The target is 5-hydroxyisourate hydrolase from an unclassified Pseudoalteromonas, possibly a single domain of it: MSKSPITTHILDTSTGKPAANVAVKLFKLTNNEWVQLTQGKTDSDGRITDWLNTEVEFATYKLVFDLDSYYQNQPTPAFYPEAQITFRLQDTKHHHIPLLLSPFGYSTYRGS

The starting binder is a nanobody of 112 residues: EVQLVESGGGLVQAGGSLRLSCVASGIEYGLPVMAWYRQPPGNERDWVATIFLGIIDLADSVKGRFTVSRDNAKNTLYLQMNSLEPEDTATYYCWDFEDDIWGQGTLVTVSS

Predicted structure:
């Protein structure tokens, strides 16, 4: 089973655990509008690997992470109700876009 | 094909110090997010620390006593443990977030 061309993975750096069951939406910028391509929830390992089975174009994309539902089950209240990560797809390689969470910050990088 | 090998464990008296090393091999892209965990005898694996590009999160139980650093030229992650207590007795593991790879562990025993 091949991975989707765009994947994500969430680690809660304040607990060292993956963030499971987080809702995530993927958008593509088309004619200056965000068009939703798919959505999913992270699995027990904090990953979404198989939510898009179509070819992707070289374009601008956005991931939107629903953080409220995750933080409802955590001791620390959410400061960020959501996180958004905008990136360009500029080559045909797999695009892995992880989210690193803490209560008052988040970070991302392009993974492998 | 990433492999992680911990070393530096041993027997130490309470109040002492140890420095653990985790050497990574089989790397093509670097390992931007790594962590230390520990498993006390008969217990679950507990998070100790996470490092992302030099940003360090520490578990409350080790703040002020443990520090983390890395030497990217040697692909080595370090855990400096000071003011060791018997409760720090555990097998210590390093972990690579992106590939979900664990080392084999190194045993630290803190005697009273």
């Amino acid at each position: 089973m091949s991975k989707s061309p765009i994947t994500t993975h969430i680690l809660d750096t304040s607990t060292g655990k993956p963030a499971a069951n987080v809702a995530v939406k993927l958008f593509k910028l088309t004619n200056n509008e965000w068009v939703q391509l798919t959505q999913g929830k992270t699995d027990s390992d904090g990953r979404i690997t198989d939510w898009l089975n179509t070819e992707v174009e070289f374009a601008t994309y956005k991931l939107v992470f629903d953080l409220d539902s995750y933080y409802q089950n955590q001791p620390t209240p959410a400061f960020y109700p959501e996180a958004q990560i905008t990136f360009r797809l500029q080559d045909t390689k797999h695009h892995h876009i992880p989210l690193l969470l803490s209560p008052f910050g988040y970070s991302t990088y392009r993974g492998s | 094909e990433v492999q992680l090998v911990e070393s530096g464990g041993g027997l130490v008296q309470a109040g002492g110090s140890l420095r653990l090393s985790c050497v990574a091999s089989g790397i093509e892209y670097g390992l931007p997010v790594m962590a230390w965990y520990r498993q006390p005898p008969g217990n679950e694996r507990d998070w100790v620390a996470t490092i992302f590009l030099g940003i360090i999160d520490l578990a409350d139980s080790v703040k002020g006593r443990f520090t983390v650093s890395r030497d990217n030229a040697k692909n080595t992650l370090y855990l400096q443990m000071n003011s060791l207590e018997p409760e720090d007795t555990a097998t210590y593991y390093c972990w690579d977030f992106e590939d979900d790879i664990w080392g084999q562990g190194t045993l630290v025993t803190v005697s009273s």

The site spans strands and loops of the target. The strands supply His9, Ile10, Leu11, Gly16, Lys17, Pro18, Arg47, His96, Leu99, Leu100 and Ser107, and the loops supply Thr13, Ser14, Thr15, Asp45, Pro98, Thr108, Tyr109, Gly111 and Ser112. Numbering is sequential along each chain and follows no antibody scheme. All structures and binding effects described here are predicted by computation, and none is measured.

Each mutant is made from the working design, the best so far, and compared with it. At first this is the starting nanobody, which has no reliably modelled position on the target.

The first mutant changes the binder's Phe97 to Tyr, in CDR3, where no contacts can yet be assigned. In predicted binding, the advantage goes to the working design. The added hydroxyl leaves the placement uncertain, so there is no interface to explain the loss.

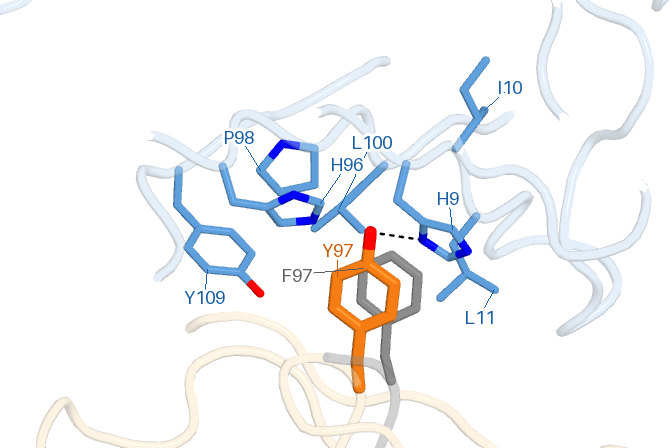
Phe97 to Tyr near the target's His9, Leu11 and Tyr109, with the old side chain gray, the new one orange and target residues blue. Only one of the repeated predictions is pictured each time, with dashes for its possible hydrogen bonds; a bond that most other predictions lack is treated as absent in the text.

The next combines Val33 to Ile in CDR1 with Asp99 to Tyr and Asp100 to Phe in CDR3, none of which has a known partner. With these in place, the binder is predicted to underperform the working design. Trading two negative charges for aromatic rings and enlarging the valine yields no settled complex, and the effects cannot be separated.

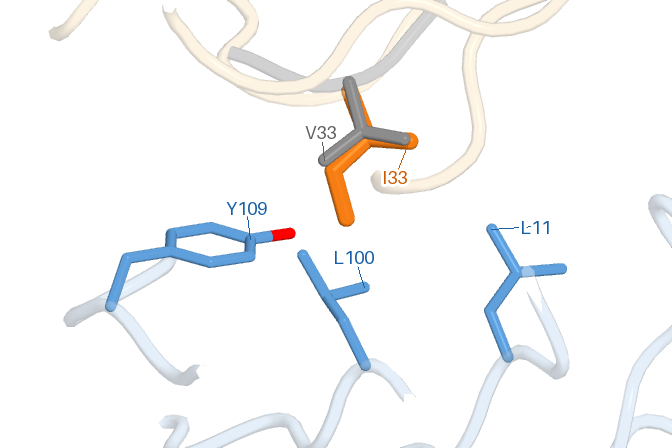
Val33 to Ile, with the target's Leu11, Leu100 and Tyr109.

Val33, still without assigned contacts, is then changed alone to Phe. This mutant's computed binding falls short of the working design's. It too lacks a dependable placement, leaving the cause open.

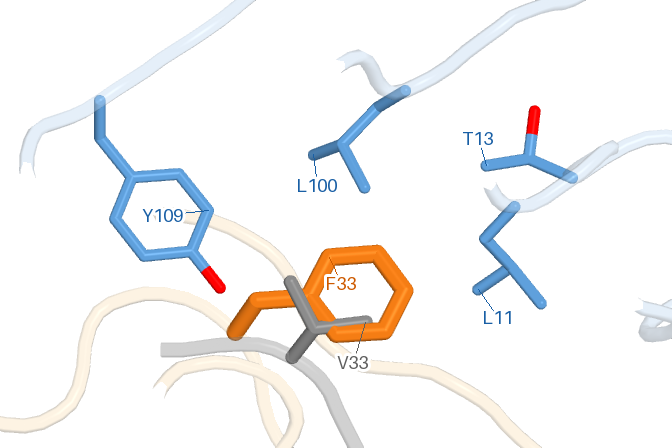
Val33 to Phe, with the target's Leu11, Thr13, Leu100 and Tyr109.

Pro32 to Leu, in CDR1, comes with Phe97 to Asp, again with no established contacts to lose. Against the target, this form is predicted to perform worse than the working design. One mutation frees the backbone and the other replaces a ring with a charge, but the binding mode remains unresolved.

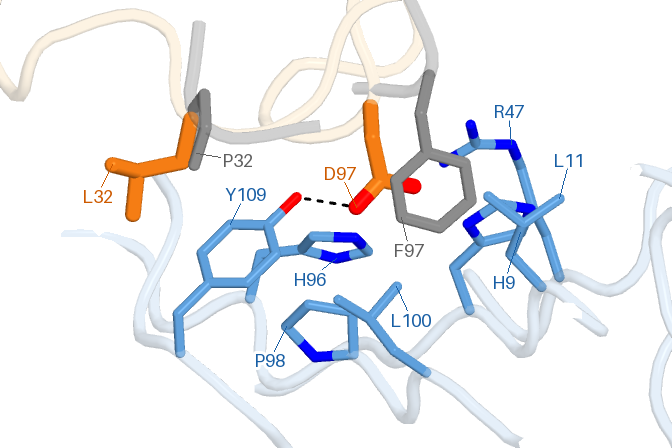
Phe97 to Asp and Pro32 to Leu, with target residues including His9, Arg47 and Tyr109.

In CDR2, Asp57, which likewise has no defined partner, becomes Tyr. The mutation is a predicted gain for binding and enters the working design. The nanobody now takes a definite position, with Tyr57 against the target's Thr13. A broad, neutral ring probably covers the threonine better than a short carboxylate, which is costly to strip of water.

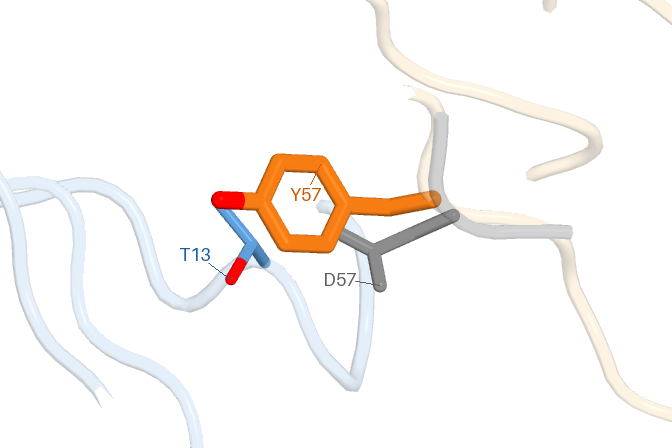
Asp57 to Tyr, with the target's Thr13.

The next mutant joins Pro32 to Phe, Tyr57 to Phe and Phe97 to Tyr. In the working design, Pro32 rests on the target's Tyr109 and Tyr57 on Thr13. Phe97 lies among the target's His9, Ile10, Leu11, Pro98 and Leu100, and makes a backbone hydrogen bond with its Arg47. The prediction favors the working design by a wide margin. The defined complex disappears. Tyr97 has already fared poorly alone, and its hydroxyl may be ill suited to those largely nonpolar surroundings, but either of the other mutations could contribute.

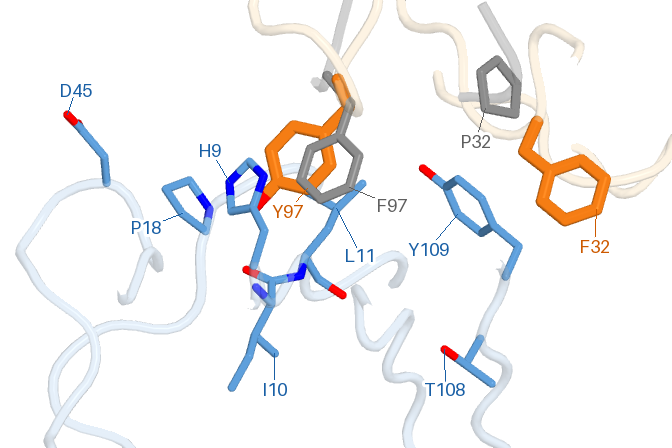
Phe97 to Tyr and Pro32 to Phe, with target residues including His9, Leu11 and Tyr109.

Phe97, in that same cluster, is next changed to Trp. With the indole in place, the binder is predicted to outperform the working design, and the mutation is kept. Trp97 retains the packing partners of the phenylalanine, reaches the target's Tyr109 and hydrogen bonds to its His9, though the backbone bond to Arg47 is no longer seen from this position. The binder's neighboring Glu98 exchanges packing on Tyr109 for packing on the target's His96. Tryptophan probably suits this spot because it offers more nonpolar surface together with a ring NH, whose geometry differs from that of a tyrosine hydroxyl.

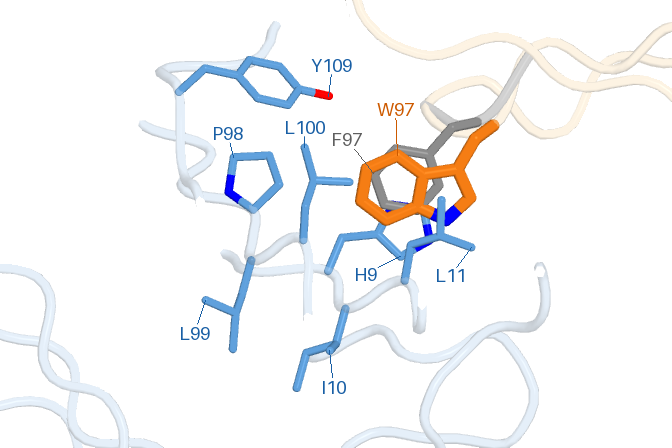
Phe97 to Trp, with target residues including His9, Leu11, Pro98, Leu100 and Tyr109.

Tyr57, lying against the target's Thr13, becomes Met. This mutant's predicted binding is far below that of the working design, and the nanobody loses its defined position. A flexible, nonpolar chain apparently cannot stand in for the flat phenol ring, even where that ring has only a small contact.

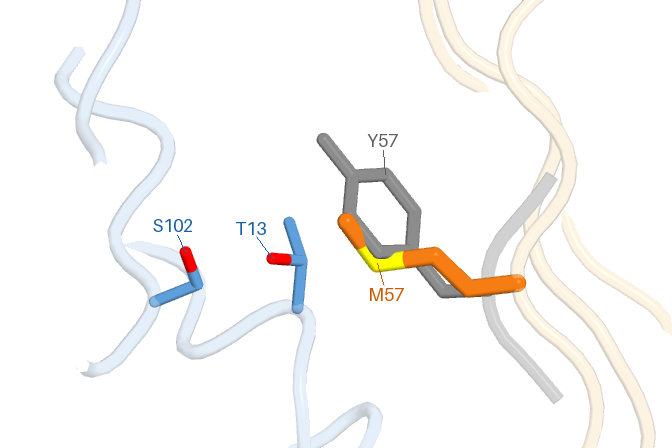
Tyr57 to Met, with the target's Thr13 and Ser102.

Tyr29 to Arg, in CDR1, is paired with Phe52 to Thr, in CDR2. Tyr29 only grazes the target's Ser112, whereas Phe52 lies across its Leu100, Ser107 and Tyr109. The new form is computed to perform worse than the working design. Arg29 packs against Ser112, but Thr52 keeps only Leu100, and the binder's Leu53 takes up contact with Tyr109. The lost coverage at position 52 is a likely cause, although the mutations are not tested apart.

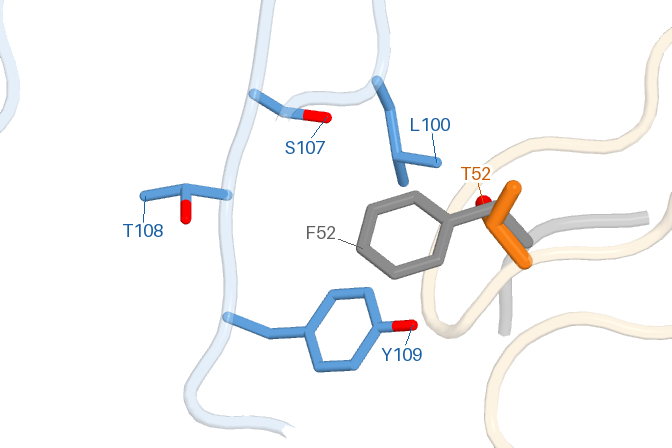
Phe52 to Thr, with the target's Leu100, Ser107, Thr108 and Tyr109.

Tyr29 to Ser and Pro32 to Met alter the light touch on the target's Ser112 and the packing on its Tyr109, respectively. Together they are a gain for predicted binding, and both are carried forward. Ser29 still only brushes Ser112 and Met32 still meets Tyr109, so the contacts do not explain the improvement. Methionine may adapt better to the aromatic ring, or the loop may sit more easily, but neither mutation can be credited alone.

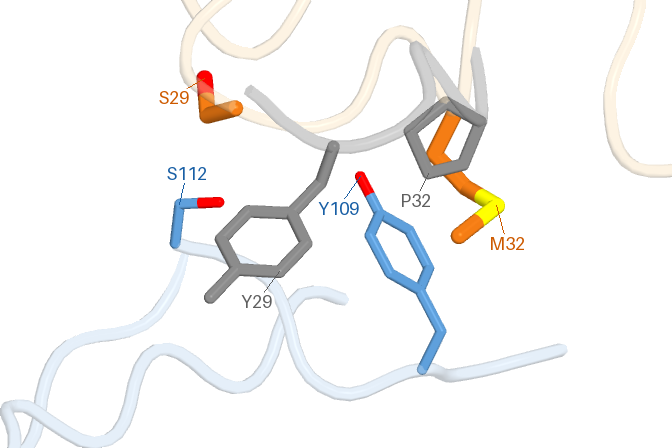
Pro32 to Met and Tyr29 to Ser, with the target's Tyr109 and Ser112.

In CDR3, Glu98 becomes Leu. The glutamate packs against the target's His96 and Gly111, hydrogen bonds to Tyr109 and to the backbone of Ser112, and makes a backbone hydrogen bond with Arg47. Here the predicted advantage lies heavily with the working design. Leu98 packs on the target's His9, Pro98, Tyr109 and Gly111 but makes none of those bonds. The binder also loses the bond from Trp97 to His9, and its Trp47 and Phe52 release Ser14 and Tyr109, respectively. A new salt bridge from its Asp100 to the target's Arg47 does not compensate. The carboxylate probably fixes CDR3 through directional bonds that a hydrocarbon cannot supply.

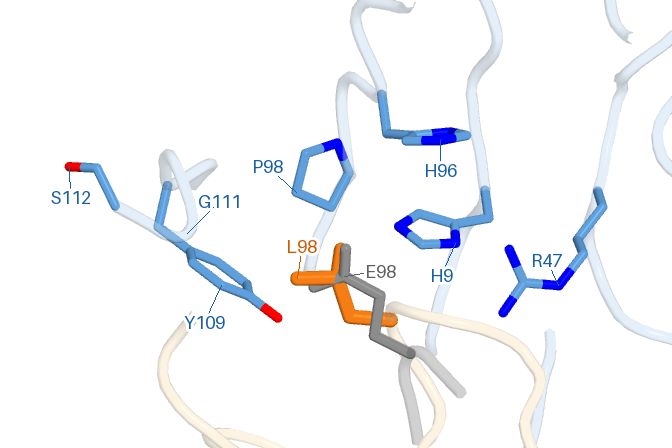
Glu98 to Leu, with target residues including Arg47, His96, Tyr109 and Ser112.

Tyr57 to His accompanies Asp100 to Tyr. Tyr57 covers the target's Thr13, and the binder's Asp100 sits near the like charge of the target's Asp45. With both mutations in place, the binder is expected to fall far behind the working design. No reliable complex remains. Removing a repulsion should help in principle, so the smaller, more polar ring at 57 is a plausible cause, although the bulk of Tyr100 may also interfere.

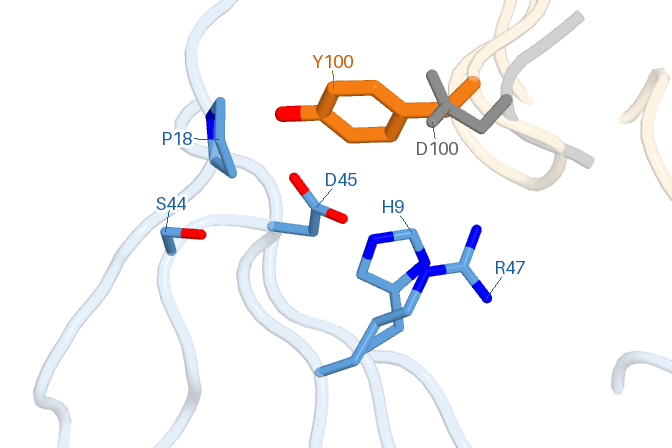
Asp100 to Tyr, with target residues including Asp45 and Arg47.

Ser29 to Asn and Tyr57 to Arg change the residues that skim the target's Ser112 and cover its Thr13. The mutant's modelled binding is much poorer than the working design's. Asn29 hydrogen bonds to Ser112 and Arg57 still touches Thr13, while the binder's Phe52 gains Thr13 and its Leu53 gains Leu100. However, Phe52 and Trp97 both lose the target's Tyr109, and Glu98 loses His96. These central losses seem to outweigh the peripheral gains. Arg57 is suspect, given the other replacements there, but is not isolated.

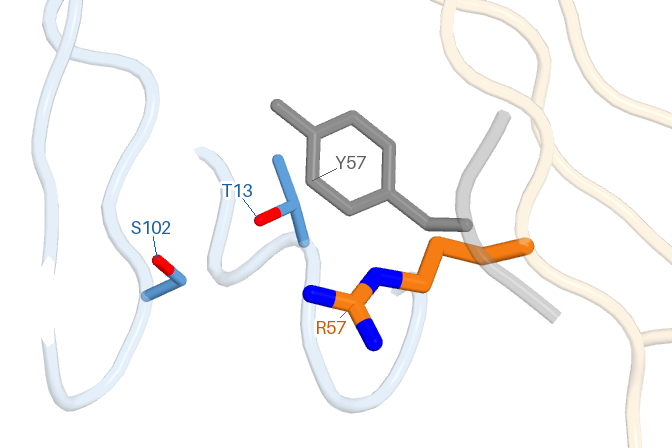
Tyr57 to Arg, with the target's Thr13 and Ser102.

Another mutant combines Gly30 to Ile and Met34 to Leu in CDR1 with Gly54 to Asp in CDR2. Gly30 lightly touches the target's Ser112, and the other two have no lasting contact. Against the target, this form is predicted to perform better than the working design, and all three mutations are retained. None of the new side chains engages the target steadily, but the binder's Trp95 now packs on Leu11. The effect is probably indirect, perhaps because replacing glycines restricts the loops, and the share of each mutation is unknown.

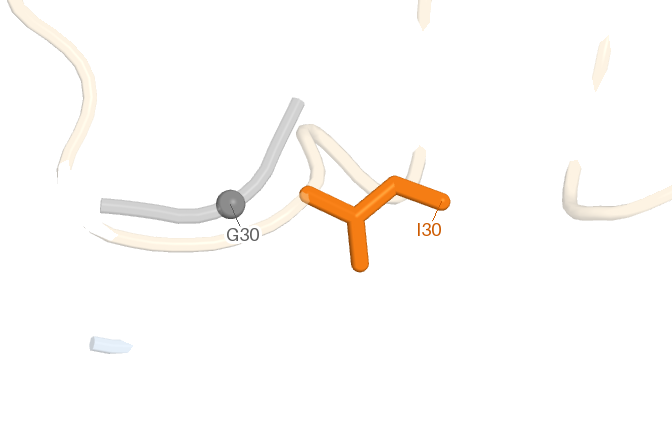
Gly30 to Ile, with no target residue close enough to be drawn.

Val33 to Phe is tried again, now that the valine has a defined seat against the target's Leu100 and Tyr109. It is a large predicted loss for binding. The complex can no longer be placed with confidence, which suggests too little room for a ring between the two surfaces.

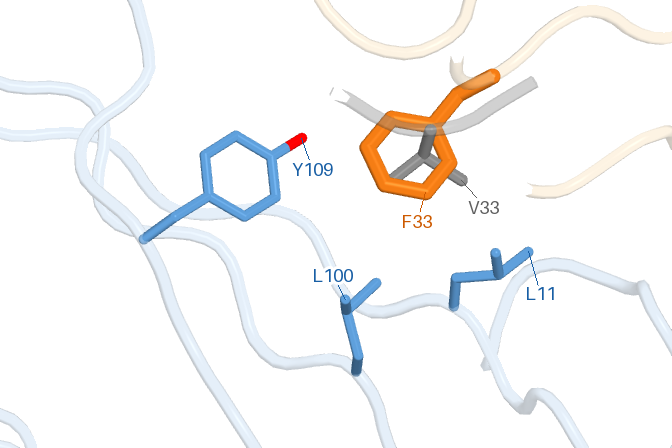
Val33 to Phe, with the target's Leu11, Leu100 and Tyr109.

Phe52, spanning the target's Leu100, Ser107 and Tyr109, becomes Tyr. The computed comparison strongly favors the working design. The nanobody shifts, leaving Tyr52 on Thr13 and Leu100. Its Val33 moves from Leu100 and Tyr109 to Leu11, its Trp47 gains Lys17, and its Thr50 replaces Tyr37 in bonding to the target's Gly16 backbone. The added hydroxyl probably cannot be accommodated where the phenyl ring sat, and so displaces the wider interface.

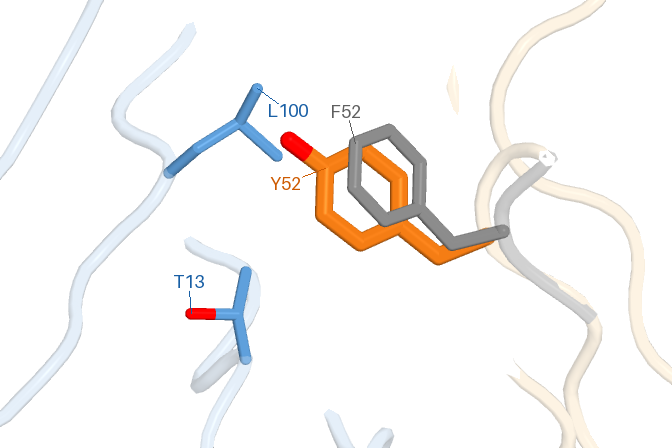
Phe52 to Tyr, with the target's Thr13 and Leu100 and the old binder superimposed on the new pose.

The best design overall carries Tyr29 to Ser, Gly30 to Ile, Pro32 to Met, Met34 to Leu, Gly54 to Asp, Asp57 to Tyr and Phe97 to Trp. It is predicted to bind far better than the starting nanobody, through a confidently modelled interface.

Its sequence is: EVQLVESGGGLVQAGGSLRLSCVASGIESILMVLAWYRQPPGNERDWVATIFLDIIYLADSVKGRFTVSRDNAKNTLYLQMNSLEPEDTATYYCWDWEDDIWGQGTLVTVSS

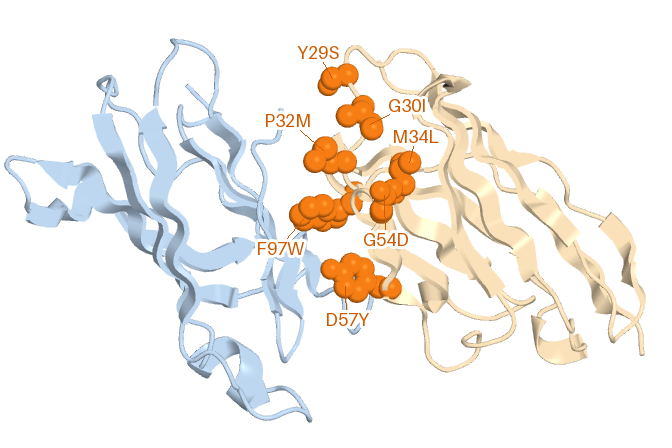
The whole final complex, with the target pale blue, the binder pale orange and side chains that differ from the start as orange spheres.

For this target, the predictions favor closely fitted packing over Leu11, Leu100 and Tyr109, held by specific hydrogen bonds. On the binder, that means tryptophan at 97 to cover this patch and bond to His9, glutamate at 98 to bond to Tyr109 and the Ser112 backbone, and tyrosine at 57 against Thr13. Phenylalanine at 52 and a compact valine at 33 close over Leu100 and Tyr109, with methionine at 32 alongside. The binder's Tyr37, Trp47 and Trp95 complete the modelled interface, meeting the target's Ser14 to Gly16, Leu11 and Pro18, though none is tested by mutation.

The predictions disfavor a ring at 33, an added hydroxyl at 52, leucine at 98 and methionine at 57, and every other mutant that gives up Tyr57 also fares badly. Tyrosine at 97 appears only in poorer mutants. The binder's Asp100 remains close to the target's Asp45, with no evidence that an aromatic replacement helps. A new salt bridge or peripheral hydrogen bond is not expected to repay the loss of the central contacts.